# Point mutations in a nanobody against MopA

The target is the bacterial molybdenum-pterin-binding protein MopA.

Target sequence: MDIKFELRYKIWLDRNGKAFGDGPLELLKNIEKNGSLSKAAKEMNMSYSQAWNLLNTIEKRLGIKLVVSKAGGENGGGSEVTDEAKALMKKYEEFREKVDNSLCSIFNEIFN

Starting nanobody, numbered sequentially like the target: QVQLVESGGGLVQAGGSLRLSCAASERLDDFKAMGWFRQAPGKEREFVAAIGMVTEITDYADSVKGRFTISRDNNKNTISLQMNSLKPEDTAVYYCAAKTGYGYVNWNSRYDHWGQGTQVTVSS

Here is the predicted structure of the unmutated complex.
Amino acid sequence: MDIKFELRYKIWLDRNGKAFGDGPLELLKNIEKNGSLSKAAKEMNMSYSQAWNLLNTIEKRLGIKLVVSKAGGENGGGSEVTDEAKALMKKYEEFREKVDNSLCSIFNEIFN
Amino acid sequence: QVQLVESGGGLVQAGGSLRLSCAASERLDDFKAMGWFRQAPGKEREFVAAIGMVTEITDYADSVKGRFTISRDNNKNTISLQMNSLKPEDTAVYYCAAKTGYGYVNWNSRYDHWGQGTQVTVSS
Repeated sequence: MDIKFELRYKIWLDRNGKAFGDGPLELLKNIEKNGSLSKAAKEMNMSYSQAWNLLNTIEKRLGIKLVVSKAGGENGGGSEVTDEAKALMKKYEEFREKVDNSLCSIFNEIFN
Repeated sequence: QVQLVESGGGLVQAGGSLRLSCAASERLDDFKAMGWFRQAPGKEREFVAAIGMVTEITDYADSVKGRFTISRDNNKNTISLQMNSLKPEDTAVYYCAAKTGYGYVNWNSRYDHWGQGTQVTVSS
């Protein structure tokens, strides 16, 4: 073939609807980095409401809490990613890396 | 701003070996993957090797399989490319690259950070 393609794909985990994927992963990583849902949302060009609704929806579908409020001290409060969320994030990252490698290998075999 | 700095290039006789290194200004865990690409004069930049930052799964271009090995050193915050059994056709500028998003590790369009390159010249 003299037509060149670039592989694009989307993948997510389903549990009564989309329950986890690249978007939720990135939001949680940004919360972990910034300690704040508001700052994480801003980095992703999301409103606070959009980010909160995403988390609330996926928490209901998963049946676990992903983010909790961090009690404020002298430096104020914030947001903290739960241990359950960190475990899911780690598994999703490993899954996602392996899928990416496999799909690219299959694509190259067939289209190159 | 992410900085990637290659080292270890040079002139070597055919059949010889070189080891390239790439130092990153950020932690390697901040990337999804890192890799090596190369470009010979008048040719398109081509994939050489990549390593995933999560499980360290590796991938190689067919032309270098069995001869080149990509590896990671978290203590030095570097990746390396061991190049053995070098051939004149391996002559190129070798670039270190890193990606922060998911996507095809073998295409340069998926890599958002690049080094300046290091010249590798293999004489016959």

All structures and outcomes here come from computational prediction rather than measurement, and real binding may differ.

## Round 1: M53Q

M53Q, in CDR2 of the starting template, is predicted to diminish binding. Met53 makes a backbone hydrogen bond to target Glu97, whereas the glutamine variant cannot be placed reliably on the target. Glutamine has the same backbone groups, so that bond alone does not explain the result.

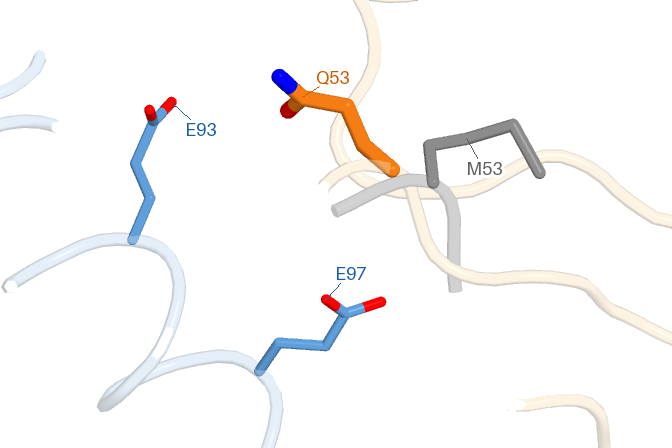
M53Q near target Glu93 and Glu97, with the old side chain in gray, the new one in orange and target residues in blue. Throughout, dashed lines are the polar contacts of just the one model drawn; the description keeps to bonds found in a majority of the models.

## Round 2: T55H

With T55H in CDR2, the nanobody is predicted to bind more weakly. Thr55 rests against target Glu94 and hydrogen-bonds to Glu97 through both backbone and side chain. Histidine leaves the binding geometry uncertain, perhaps because its ring cannot stand in for the compact hydroxyl.

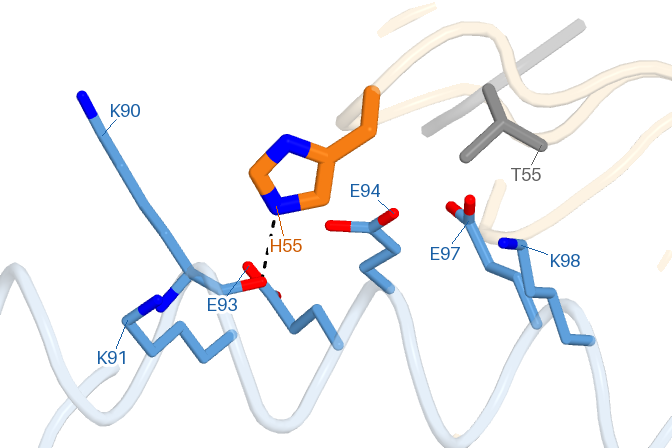
T55H beside target Glu94, Glu97 and Lys98.

## Round 3: R110K

The CDR3 mutation R110K leaves predicted binding about the same, and the template is kept. Arg110 forms a salt bridge with target Glu6 but also lies near the like-charged Arg8. Lysine makes no persistent contact, suggesting that the salt bridge offers little net benefit.

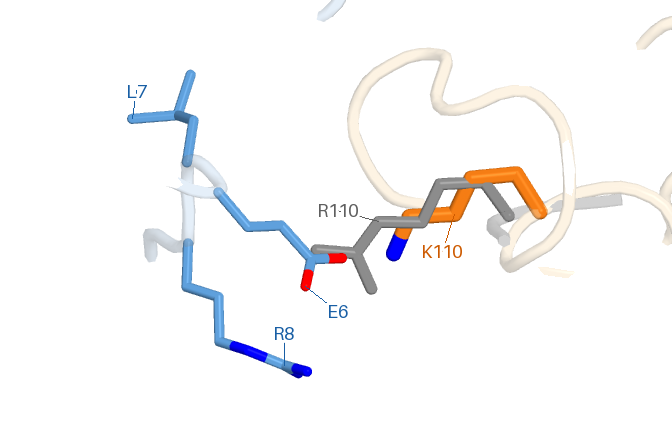
R110K with target Glu6, Leu7 and Arg8.

## Round 4: K32F

K32F, in CDR1, is predicted to diminish binding. Lys32 pairs with target Glu93 while sitting close to the positive Lys29. With phenylalanine, no dependable arrangement of the complex emerges. A rigid ring may suit these charged surroundings less well than flexible lysine.

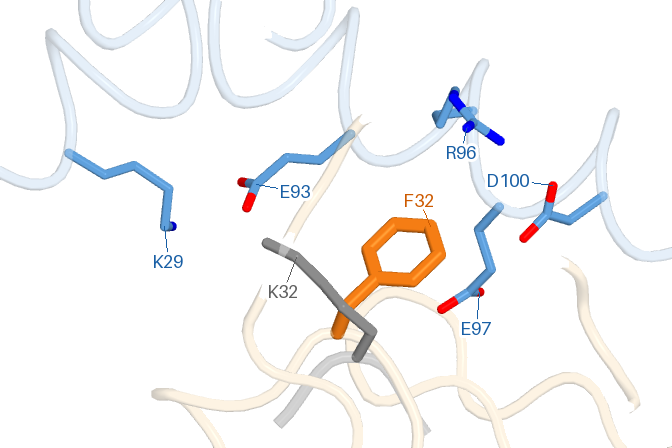
K32F among target Lys29, Glu93, Arg96 and Glu97.

## Round 5: Y104F

Y104F, in CDR3, is predicted to boost binding and becomes the template. Tyr104 packs against target Cys104 and Phe107. Phenylalanine keeps both contacts and adds the target's Leu7 and Leu103. Removing the hydroxyl probably lets the ring settle into this hydrophobic patch without burying a polar group.

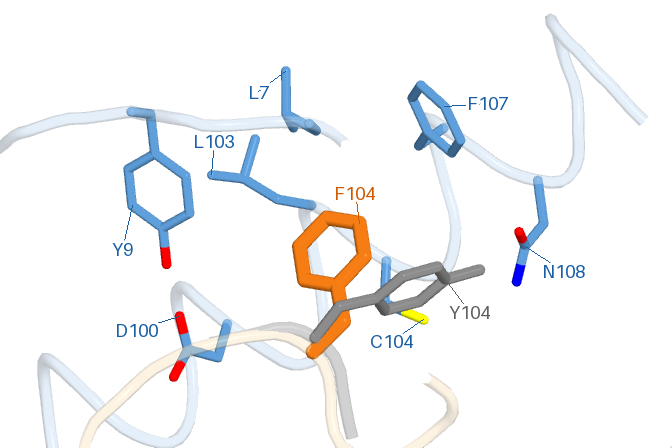
Y104F with target Leu7, Leu103, Cys104 and Phe107.

## Round 6: R110G

The R110G variant is predicted to bind more weakly than the new template. Here the only notable interaction of Arg110 is its proximity to the like-charged target Arg8, and glycine makes no lasting contact, so contacts do not explain the loss. Since lysine was tolerated, a long, positive side chain may help support CDR3.

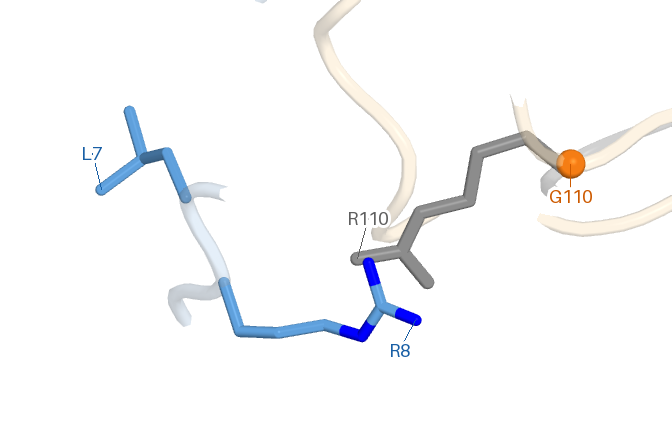
R110G near target Leu7 and Arg8.

## Round 7: V54N

In CDR2, V54N is predicted to diminish binding. Val54 lies against target Glu93, Glu94 and Glu97, with a backbone hydrogen bond to the last. Asparagine retains all but the Glu94 contact. Nearby, binder Thr55 gains packing on target Glu97, while binder Ile57 loses target Asn101. Valine may fit the glutamates' nonpolar stems better than an amide does.

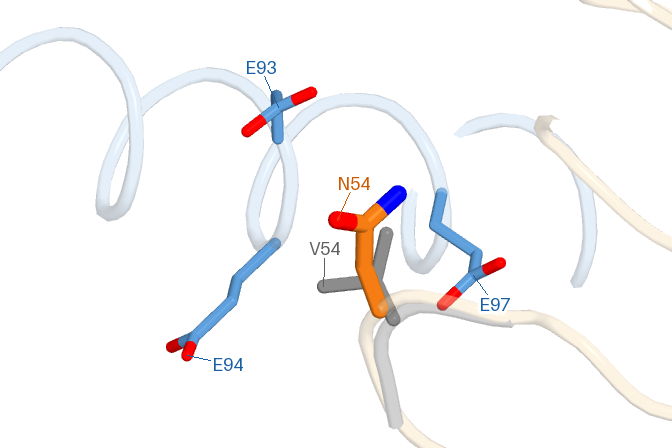
V54N against target Glu93, Glu94 and Glu97.

## Round 8: S109H

Predicted binding is essentially unchanged by S109H in CDR3, which is not carried forward. Histidine preserves serine's hydrogen bond to target Glu6 and adds packing there, and binder Thr55 gains contacts with target Glu97 and Lys98. However, binder Lys32 loses its interactions with target Glu93 and Lys29, and binder Ile57 leaves target Asn101. These shifts may cancel out.

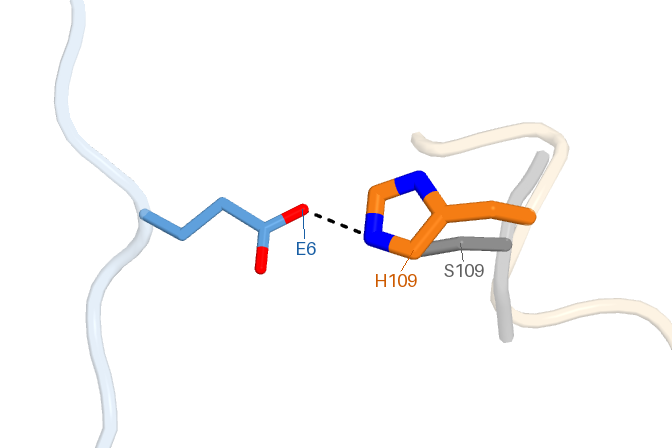
S109H beside target Glu6.

## Round 9: W107Y

With W107Y in CDR3, the nanobody is predicted to bind more tightly, and this variant becomes the template. Trp107 packs on target Glu6, Leu7 and Phe107. Tyrosine keeps only the Glu6 packing but adds a hydrogen bond to the Leu7 backbone, which may anchor this target loop better than the larger ring does. Binder Thr55 also gains packing on target Glu97, while binder Lys32 and Ile57 lose target Glu93 and Asn101, respectively.

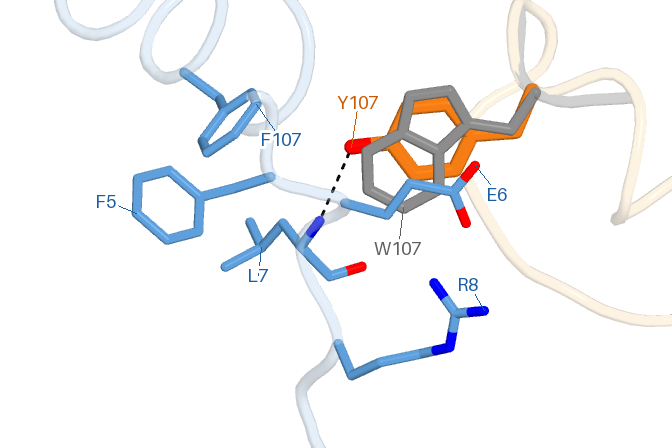
W107Y with target Glu6, Leu7 and Phe107.

## Round 10: N106Y

N106Y, also in CDR3, is predicted to diminish binding. Asn106 only grazes target Cys104 and Asn108. Tyrosine packs on that cysteine, but binder Val54 loses its packing on target Glu97. The added bulk may shift the nanobody at the expense of CDR2.

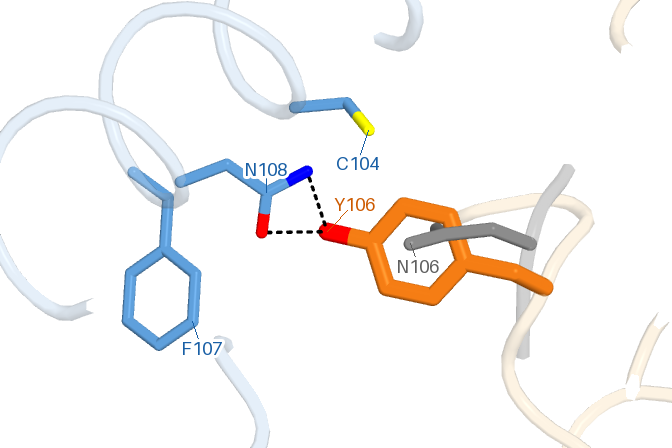
N106Y near target Cys104, Phe107 and Asn108.

## Round 11: G103I

The CDR3 variant G103I is predicted to bind much more weakly. Gly103 makes a backbone hydrogen bond to target Asp100, and with isoleucine the complex has no well-defined arrangement. This close approach probably leaves no room for a branched side chain, or needs a backbone shape that glycine adopts more easily.

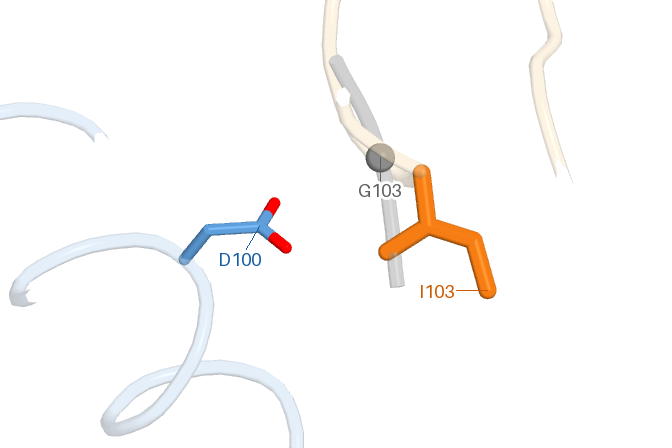
G103I next to target Asp100.

## Round 12: G52F

G52F, in CDR2, is predicted to boost binding and is carried forward as the template. Gly52 scarcely reaches target Glu97, whereas phenylalanine packs against Glu97, Asp100 and Asn101. The ring appears to fill a gap along the target helix. That seems to outweigh the loss of binder Met53's backbone hydrogen bond to target Glu97 and of binder Val54's contact with target Glu94.

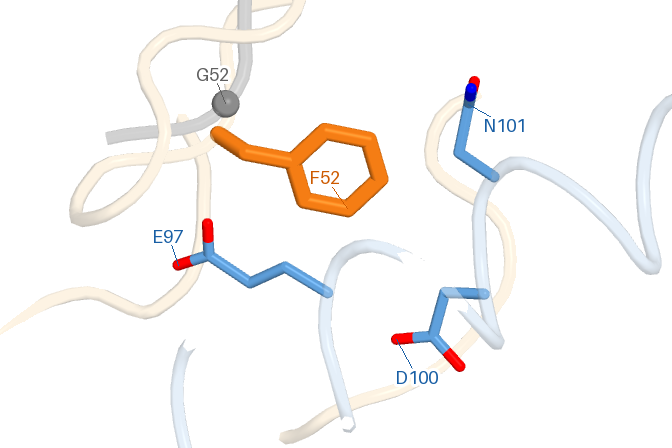
G52F against target Glu97, Asp100 and Asn101.

## Round 13: F52L

At the same position, F52L is predicted to diminish binding. Leucine keeps phenylalanine's contact with target Glu97 but not those with Asp100 and Asn101, and binder Phe104 loses a contact with target Tyr9. Hydrophobicity alone seems insufficient without the breadth of a ring.

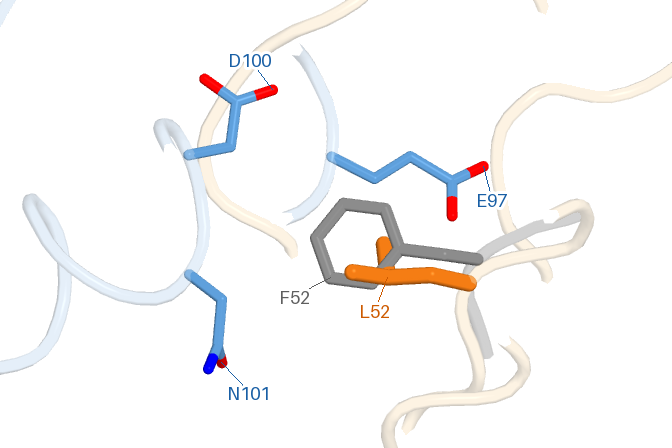
F52L with target Glu97, Asp100 and Asn101.

## Round 14: T55R

T55R makes a CDR2 variant that is predicted to bind more weakly. Arginine keeps the packing on target Glu94 and the backbone bond to Glu97, and adds a salt bridge to Glu94. It loses threonine's side-chain hydrogen bond and packing with Glu97, and presses against the like-charged target Lys98. Binder Met53 and Ile57 both gain contacts with target Glu97, apparently without compensating. As with histidine, the likely cost is the loss of a small, well-placed hydroxyl.

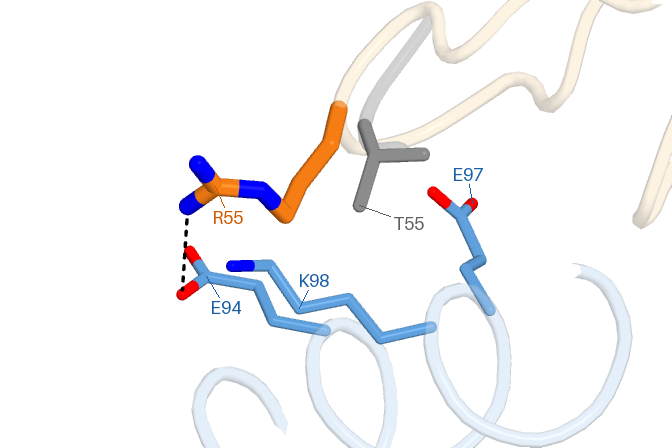
T55R among target Glu94, Glu97 and Lys98.

## Round 15: F52R

F52R is predicted to diminish binding. Like phenylalanine, arginine packs on target Glu97 and Asn101, and it adds a salt bridge to Asp100 and a hydrogen bond to Asn101. Binder Tyr102 and Phe104 gain target Asp100 and Asn108, respectively. However, Tyr102 loses target Asp22 and Leu25, and binder Ile57 loses target Lys98. The new polar bonds seem to come at the price of packing elsewhere.

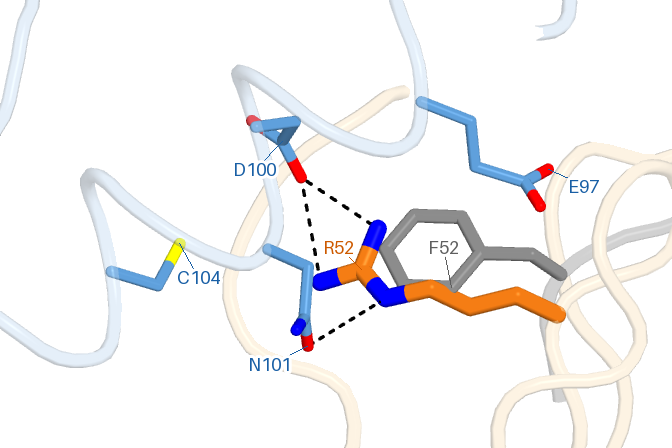
F52R with target Glu97, Asp100 and Asn101.

## Round 16: F52W

F52W has no clear effect on predicted binding, so phenylalanine stays. Tryptophan covers target Glu97 and Asp100 but gives up Asn101, while binder Phe104 trades target Tyr9 for Asp100. Set against glycine, leucine and arginine, this suggests that the site favors an aromatic ring, with no benefit from a larger one.

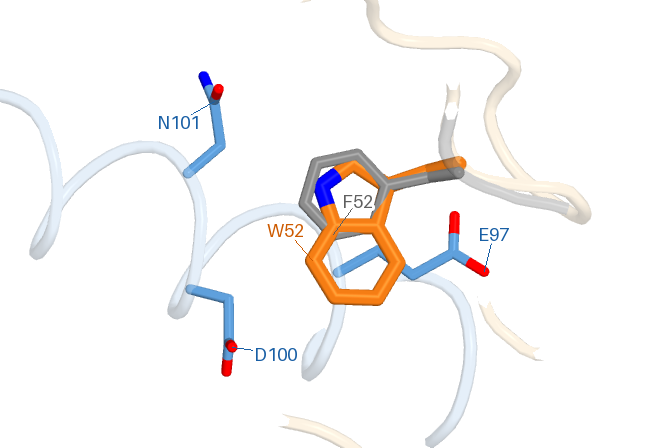
F52W beside target Glu97, Asp100 and Asn101.

## Round 17: K32H

With K32H in CDR1, the nanobody is predicted to bind more weakly. In this template, Lys32 only brushes target Leu25, Lys29 and Glu97. Histidine packs on Glu97 and hydrogen-bonds to target Asp100, so the contacts do not account for the decline. As with phenylalanine, a ring may be a poor substitute for lysine here.

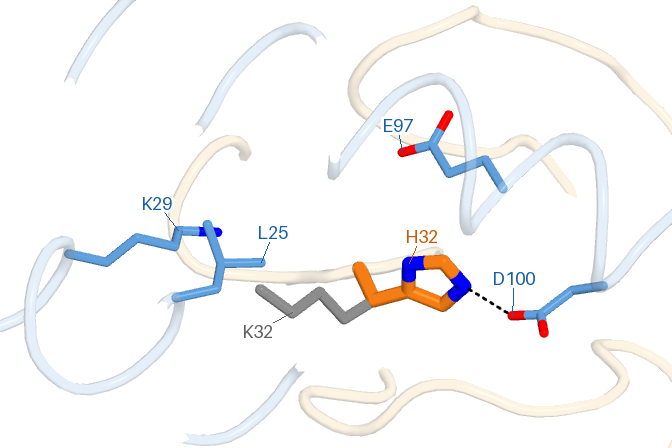
K32H near target Leu25, Lys29, Glu97 and Asp100.

## Final design

The best design combines Y104F, W107Y and G52F. It is predicted to bind far more tightly than the starting nanobody, with a confidently modelled interface.

Final sequence: QVQLVESGGGLVQAGGSLRLSCAASERLDDFKAMGWFRQAPGKEREFVAAIFMVTEITDYADSVKGRFTISRDNNKNTISLQMNSLKPEDTAVYYCAAKTGYGFVNYNSRYDHWGQGTQVTVSS

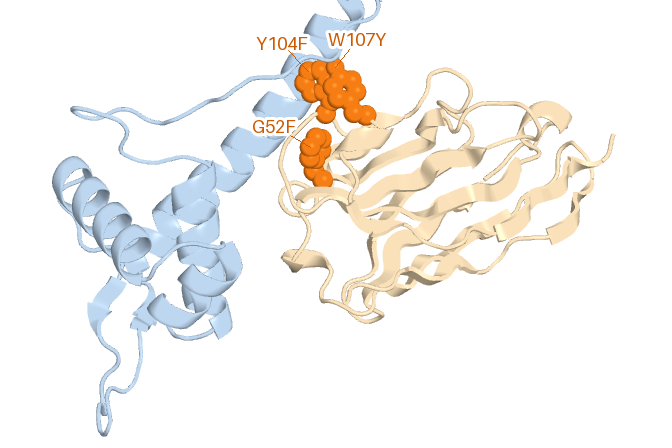
The final complex, with the target in pale blue, the binder in pale orange and side chains that differ from the start as orange spheres.

## What the predictions favor against MopA

The predictions favor aromatic side chains at three binder positions. Phe104 provides a purely nonpolar ring for the target patch of Leu7, Tyr9, Leu103, Cys104 and Phe107. Tyr107 packs on target Glu6 and hydrogen-bonds to the Leu7 backbone. Phe52 spans target Glu97, Asp100 and Asn101, where tryptophan does about as well.

Small residues are favored where the binder runs close to the target helix. Val54 and Thr55 hold target Glu97 through packing and hydrogen bonds, and the backbone of Gly103 bonds to target Asp100. Three unvaried residues extend the interface: binder Tyr102 on target Asp22, Leu25 and Arg96, binder Ile57 on target Lys98 and Asn101, and binder Asp30 in a salt bridge with target Lys33.

In the binder, the predictions argue against bulk at 55, 106 and especially 103, rings at 32, amides at 53 and 54, and glycine at 110, where a long, basic side chain is preferred. Although the target helix is acidic, arginine at 52 or 55 is predicted to diminish binding despite forming a salt bridge, which suggests that fit matters more here than added charge pairing.